The target is a DUF4440 domain-containing protein from Eubacteriales.

Target sequence: MSQEEKMVLETYQSFQQAMIDKDMDQLRKLTRESVIFTHMSGKKQTRDEFFDDIKNGILNYYQSNLLEVRITYEKPYFHLTGMSELKAKVYGITGTWRLPINQYYMKINGRYLLTGKEDL

Starting nanobody, numbered sequentially along the chain: QVQLQESGGGLVQAGGSLRLSCTYSGQTYNVDILGWFRQAPGKERETVATILVRYGSPQYADAVKGRFTISRDNAKDTVYLEMNSLKPEDTAVYYCASVDWDDDGKAHVNWGQGTQVTVSS

Folding the sequences together gives this model.
Amino acid sequence: MSQEEKMVLETYQSFQQAMIDKDMDQLRKLTRESVIFTHMSGKKQTRDEFFDDIKNGILNYYQSNLLEVRITYEKPYFHLTGMSELKAKVYGITGTWRLPINQYYMKINGRYLLTGKEDL
Amino acid sequence: QVQLQESGGGLVQAGGSLRLSCTYSGQTYNVDILGWFRQAPGKERETVATILVRYGSPQYADAVKGRFTISRDNAKDTVYLEMNSLKPEDTAVYYCASVDWDDDGKAHVNWGQGTQVTVSS
């Protein structure tokens, strides 16, 4: 794994931990404002909508395990794909689910940030 | 809004089997999660099994793994819980539930009225 891929993976892991801790400052620090989060139904949330749901207890994350990971460079993005196992309580429903990962990261000022793709 | 109706409950001897059915109707295209839950007297409602609609991925509580199976029949708008090797500890009211999202991004949990399962020793 390249140094850049290691740094992308570290950002991913830090973001998962920030969701678990409900650390709003860290969540903002690790993401671009443009990032869009895709719900299990395929419904998309803006960054603010997603973070508000975490803050207000609509989404609660307890454990996030990375089962499979692949990082490829697709200029200007690093594309992280894989599979996670997520223990969470979503609107009163507690469960442990396996979910695919499909995320993009961009190097900005020496840091790797979770981002939305422009002009998608 | 999604409407849910359970059926298939009843009295059964330990070691026996039952199949619960839950028919859902109404606005179903935004449903993320379908599931079965149970509540025994004096206990909190607990998750039994769920299925992620988009991926078809089931998840089970540890107490029922290997004995219960959740499945869907999209043609009949029905979710099933096949319960095998039933134990007295499985005695509870079983509820079907759905989680959906409206156009404003708000989540809704819709509950059925429940069906009693009683497992005699």

All structures and binding effects described here are computed, not measured.

Does combining Leu52Tyr, Tyr55Met and Gln59Asn in CDR2 with Val109Met in CDR3 help or hurt? The starting nanobody has no reliable placement on the target, so what these residues touch is unknown.

Prediction: It hurts. The mutant cannot be placed reliably either, so no contacts explain the drop. The starting design remains the parent sequence.

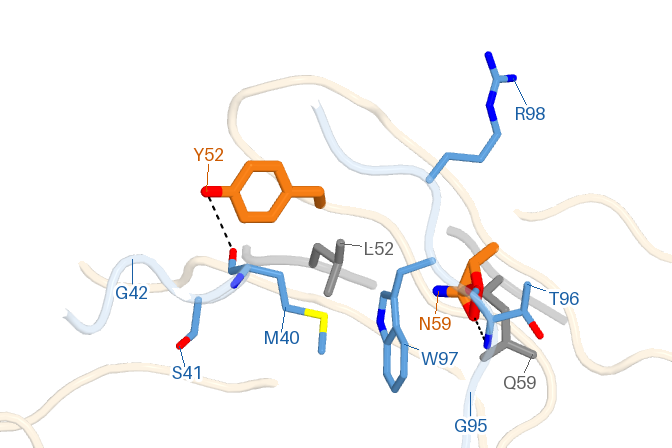
Leu52Tyr and Gln59Asn, with old side chains in grey, new ones in orange and target residues, including Met40, Gly95 and Trp97, in blue. Only one of the repeated predictions is pictured each time, with dashes for its possible hydrogen bonds; the description keeps to bonds found in a majority of the models.

Is the mutant with Asn30Phe in CDR1, plus Ala107Gly and Val109Leu in CDR3, a stronger binder? Again, the old residues have no contacts we can trust.

Prediction: Yes, stronger. A defined binding position emerges: Phe30 lies against the target's Ser41, Gly42 and Lys43, Leu109 meets its Ile93, and Gly107 grazes its Tyr91. Added hydrophobic surface may help seat the loops, though no substitution can take sole credit. All three carry forward.

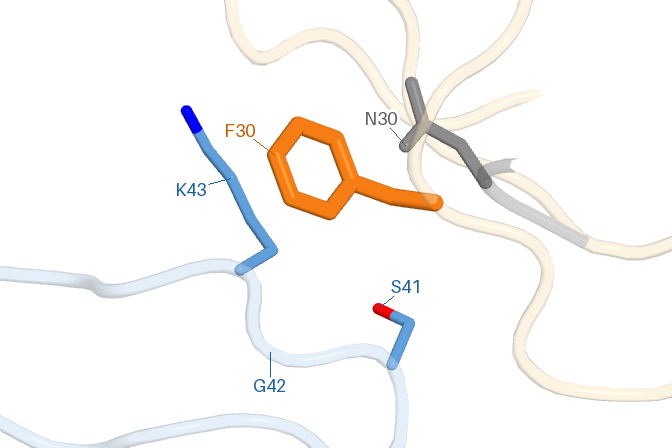
Asn30Phe beside target Ser41, Gly42 and Lys43.

Does the CDR1 mutant with Tyr29Glu and Ile33Phe hold on to the target more tightly? Tyr29 makes no lasting contact, while Ile33 rests on target Val90 and Trp97.

Prediction: Seemingly yes. Glu29 also stays off the interface, and Phe33 meets target Met40, Ile93 and Trp97. An aromatic ring plausibly fills this greasy patch better, although its effect is not separated from that of Glu29. Both join the parent sequence.

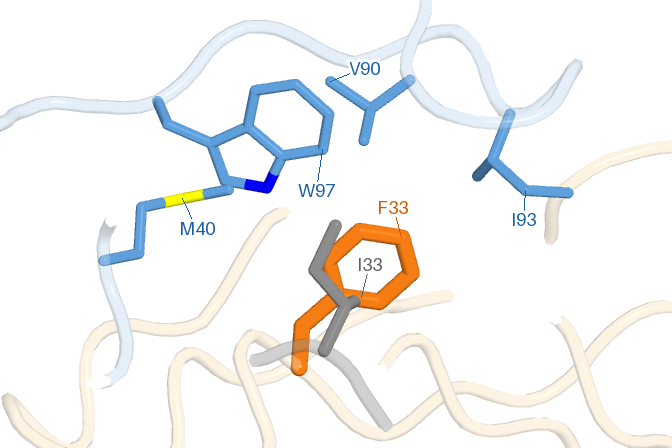
Ile33Phe with target Met40, Val90, Ile93 and Trp97.

How would Phe30Met change the interaction with the target? This CDR1 ring covers the target's Ser41, Gly42 and Lys43.

Prediction: It would weaken it greatly. The nanobody no longer has a dependable position. A flat, rigid ring probably suits the exposed backbone around a glycine better than flexible methionine does, so Phe30 stays.

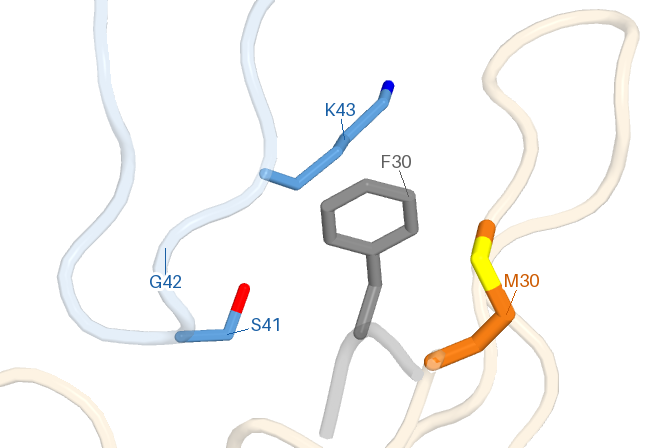
Phe30Met next to target Ser41, Gly42 and Lys43.

How is the thermodynamic favourability of binding affected by Leu52Asn, Tyr55Arg and Leu109Ile together? In CDR2, Leu52 touches target Met40 and Trp97, and Tyr55 touches target Leu99 and Pro100. In CDR3, Leu109 leans on target Tyr91 and Ile93.

Prediction: It goes down sharply. The binding position becomes uncertain, and the mutant is dropped. Setting polar and charged groups against nonpolar patches is a likely cost, but the reshaped side chain at 109 could also contribute.

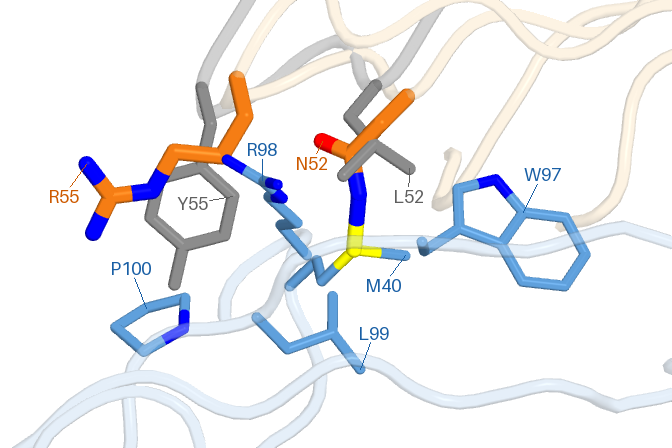
Leu52Asn and Tyr55Arg with target Met40, Trp97, Leu99 and Pro100.

Does Gly105Ser help or hurt? This CDR3 glycine only brushes the target's Lys43.

Prediction: It helps. Ser105 hydrogen bonds to Glu49 on a target helix, while the binder's Trp101 shifts from target Gln45 to Leu59. The gain may come from the new bond or from a less floppy loop. The serine is kept.

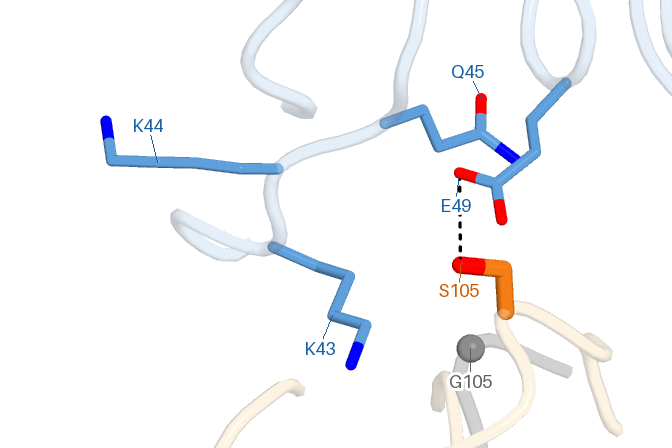
Gly105Ser near target Lys43, Gln45 and Glu49.

Is the Asp104Ser mutant a stronger binder? Asp104, next door in CDR3, has no consistent partner on the target.

Prediction: No, it binds about as well. Serine finds no partner either, suggesting that the charge here matters little. The parent sequence is unchanged.

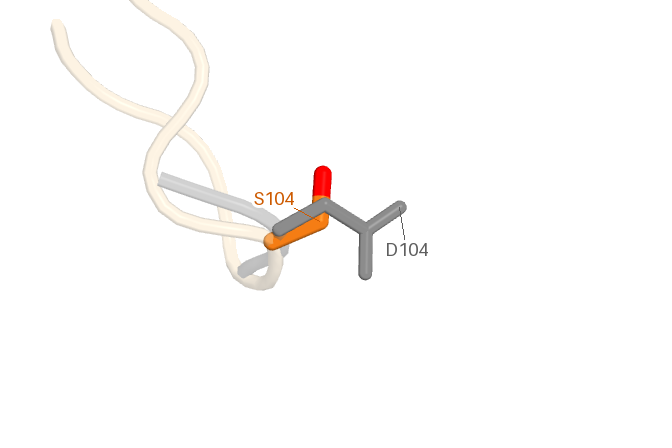
Asp104Ser, with no target residue close enough to draw.

Does the mutant with Arg54His, Asp102Tyr and Leu109Ile hold on more tightly? Arg54 in CDR2 lies against target Met40 and Gly42. In CDR3, Asp102 makes a backbone hydrogen bond to target Lys43, and Leu109 contacts target Ile93.

Prediction: Seemingly not; its grip loosens drastically. No trustworthy placement remains, and none of the three is kept. Histidine may lack arginine's reach, or tyrosine may disturb CDR3. Leu109Ile has now appeared in two steep declines, but never alone.

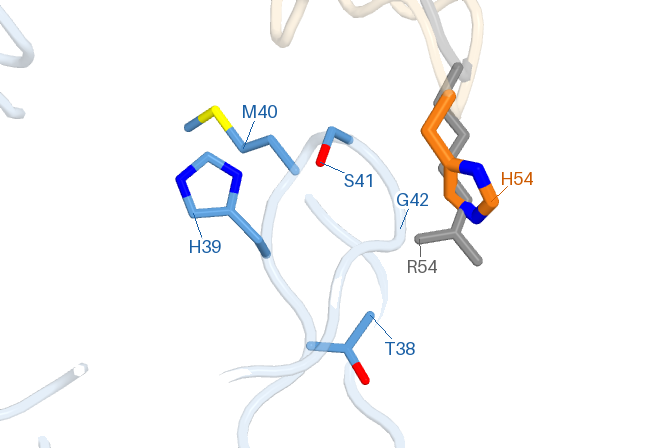
Arg54His alongside target residues Thr38 to Gly42.

How would Val31Ile, Val53Pro, Trp101Tyr and Asp104Ser change the interaction? Val31 in CDR1 skims target Ser41, while Val53 in CDR2 and Asp104 in CDR3 make no regular contact. Trp101, also in CDR3, spreads across target His39, Lys43, Leu59 and Tyr91.

Prediction: They would strengthen it. Tyr101 still sits against target His39 and Lys43, and adds a hydrogen bond to that histidine. Ile31 and Ser104 make only glancing contacts, and Pro53 makes none that persists. Elsewhere, Arg54 gains a hydrogen bond to the target's His39 backbone, while Ser105 loses its bond to target Glu49. Better polar pairing around His39 may explain the gain, though the individual effects cannot be separated. All four carry forward.

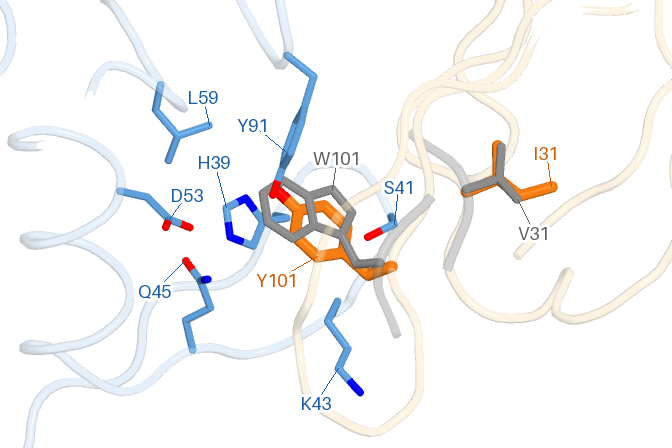
Trp101Tyr and Val31Ile with target residues including His39, Ser41, Lys43 and Tyr91.

How does Leu52Ile affect the thermodynamic favourability of binding? This CDR2 leucine nestles against target Met40 and Trp97.

Prediction: It goes up. Ile52 has the same partners, but Phe33 now packs against target Met40 and Val90, and Arg54 against target Ser41. Moving the side chain's branch closer to the backbone preserves its greasy character and may let its neighbours settle more snugly. Ile52 enters the parent sequence.

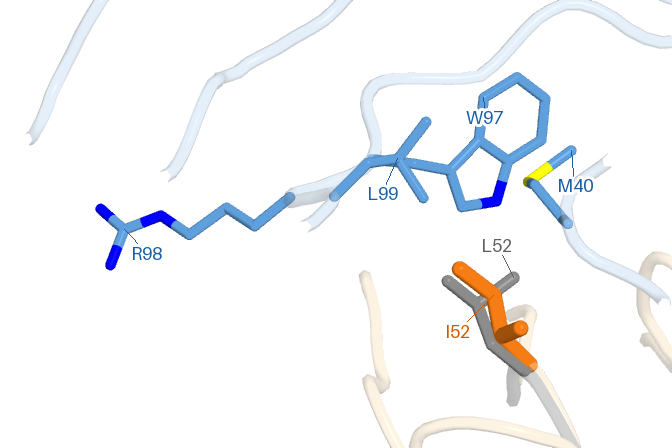
Leu52Ile beside target Met40, Trp97, Arg98 and Leu99.

Does pairing Thr50Ser with Asp103Phe help or hurt? Thr50 in CDR2 hydrogen bonds to target Trp97, and Asp103 in CDR3 just reaches target Lys43.

Prediction: It hurts. Ser50 keeps only a faint contact with Trp97, and the packing just gained by Phe33 and Arg54 disappears. Phe103 makes a backbone hydrogen bond to target Lys43 and Gln59 meets target Thr96, apparently without compensating. Threonine's methyl group may help orient its hydroxyl, but either substitution could be responsible. Neither is kept.

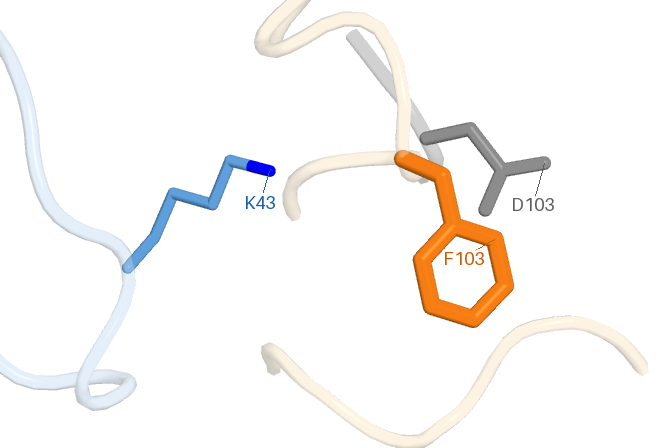
Asp103Phe next to target Lys43.

Is the Pro58Ile mutant a stronger binder? Pro58 sits in CDR2 without any sustained target contact.

Prediction: No, it binds about as well. Isoleucine also stays clear of the target, so it probably has nothing to bury itself against. The parent sequence retains proline.

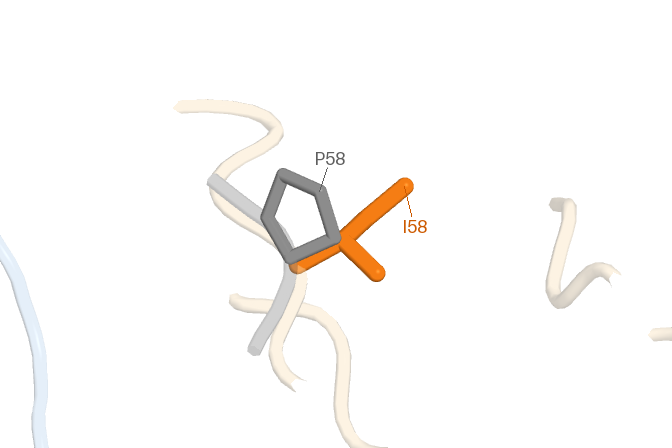
Pro58Ile, with no target residue near enough to show.

Does the CDR3 mutant with Tyr101Trp and Gly107Arg hold on more tightly? Tyr101 touches target His39 and Lys43, hydrogen bonding to the former, and Gly107 has a backbone hydrogen bond to target Tyr91.

Prediction: Seemingly not; its grip stays similar. Trp101 contacts the target's His39, Lys43 and Gln45 and hydrogen bonds to its Ser41. Arg107 forms a salt bridge with the target's Asp53 and lies along its Ile58 and Tyr91. However, both old hydrogen bonds go, as do those from Asp32 to the target's Met40 backbone and from Asp102 to its Lys43. Gains and losses appear to cancel, and the parent sequence stands.

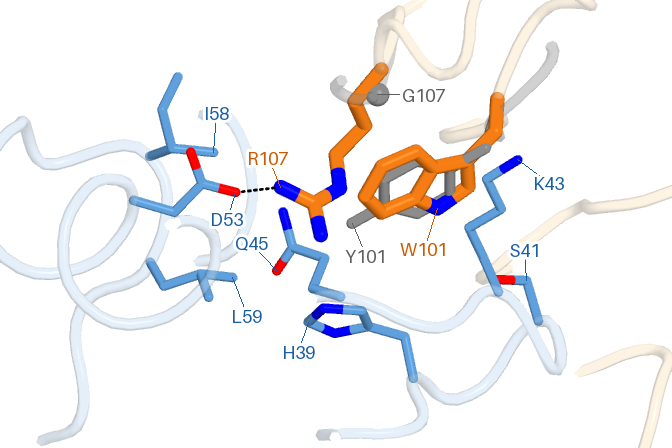
Tyr101Trp and Gly107Arg with target residues including His39, Ser41, Asp53 and Ile58.

How would Tyr55Glu change the interaction? This CDR2 ring rests on target Leu99 and Pro100.

Prediction: It would weaken it severely. Glu55 reaches only the proline, Phe33 loses target Met40, and Arg54 loses its bond to the target's His39 backbone. A carboxylate is costly to strip of water and probably a poor cover for this nonpolar patch. Tyr55 stays.

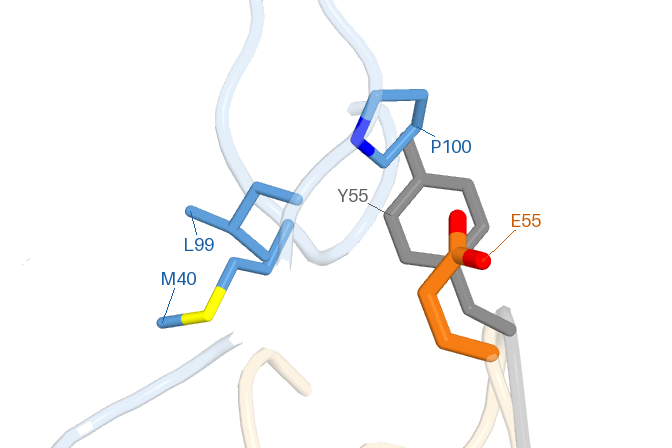
Tyr55Glu near target Met40, Leu99 and Pro100.

How is the thermodynamic favourability of binding affected by Leu109Tyr? This CDR3 leucine presses against target Ile93.

Prediction: It goes down. Tyr109 trades that contact for a hydrogen bond to the target's Tyr91 backbone. Some new packing appears elsewhere, but Asp32 loses target Met40 and framework Phe37 loses target Ile93. The larger ring seems to disturb the surrounding fit, and the substitution is dropped.

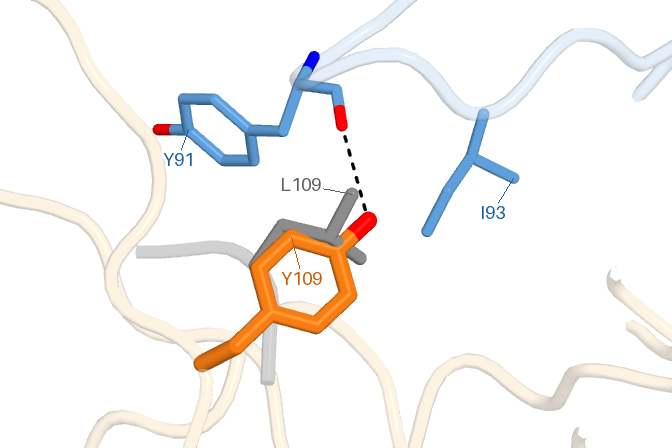
Leu109Tyr with target Tyr91 and Ile93.

The best design is the parent sequence as it stands after Leu52Ile, and it is predicted to bind far better than the start, with moderate confidence in the modelled interface. It carries Tyr29Glu, Asn30Phe, Val31Ile, Ile33Phe, Leu52Ile, Val53Pro, Trp101Tyr, Asp104Ser, Gly105Ser, Ala107Gly and Val109Leu.

Final sequence: QVQLQESGGGLVQAGGSLRLSCTYSGQTEFIDFLGWFRQAPGKERETVATIIPRYGSPQYADAVKGRFTISRDNAKDTVYLEMNSLKPEDTAVYYCASVDYDDSSKGHLNWGQGTQVTVSS

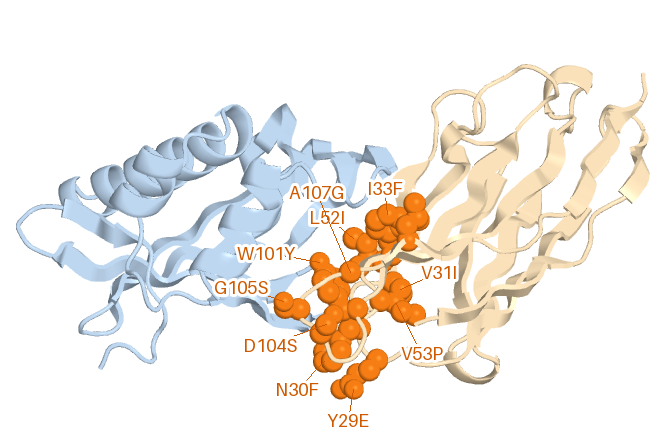
The final complex, with the target in pale blue, the binder in pale orange and side chains that differ from the start as orange spheres.

The predictions favour a binder that covers the target's Met40, Val90, Ile93 and Trp97 with closely fitting hydrophobic side chains: phenylalanine at 33, isoleucine at 52 and leucine at 109, supported by framework Phe37 and Trp111. They also favour aromatic rings at 30, over target Ser41 to Lys43, and at 55, over target Leu99 and Pro100. Hydrogen bonds complete the fit, from Asp32, Arg54 and Tyr101 to the target's His39 to Ser41 stretch, and from Thr50 to its Trp97. They argue against a flexible replacement for the ring at 30, a charge at 55, and a bulky residue at 109 that gains a hydrogen bond at the expense of packing.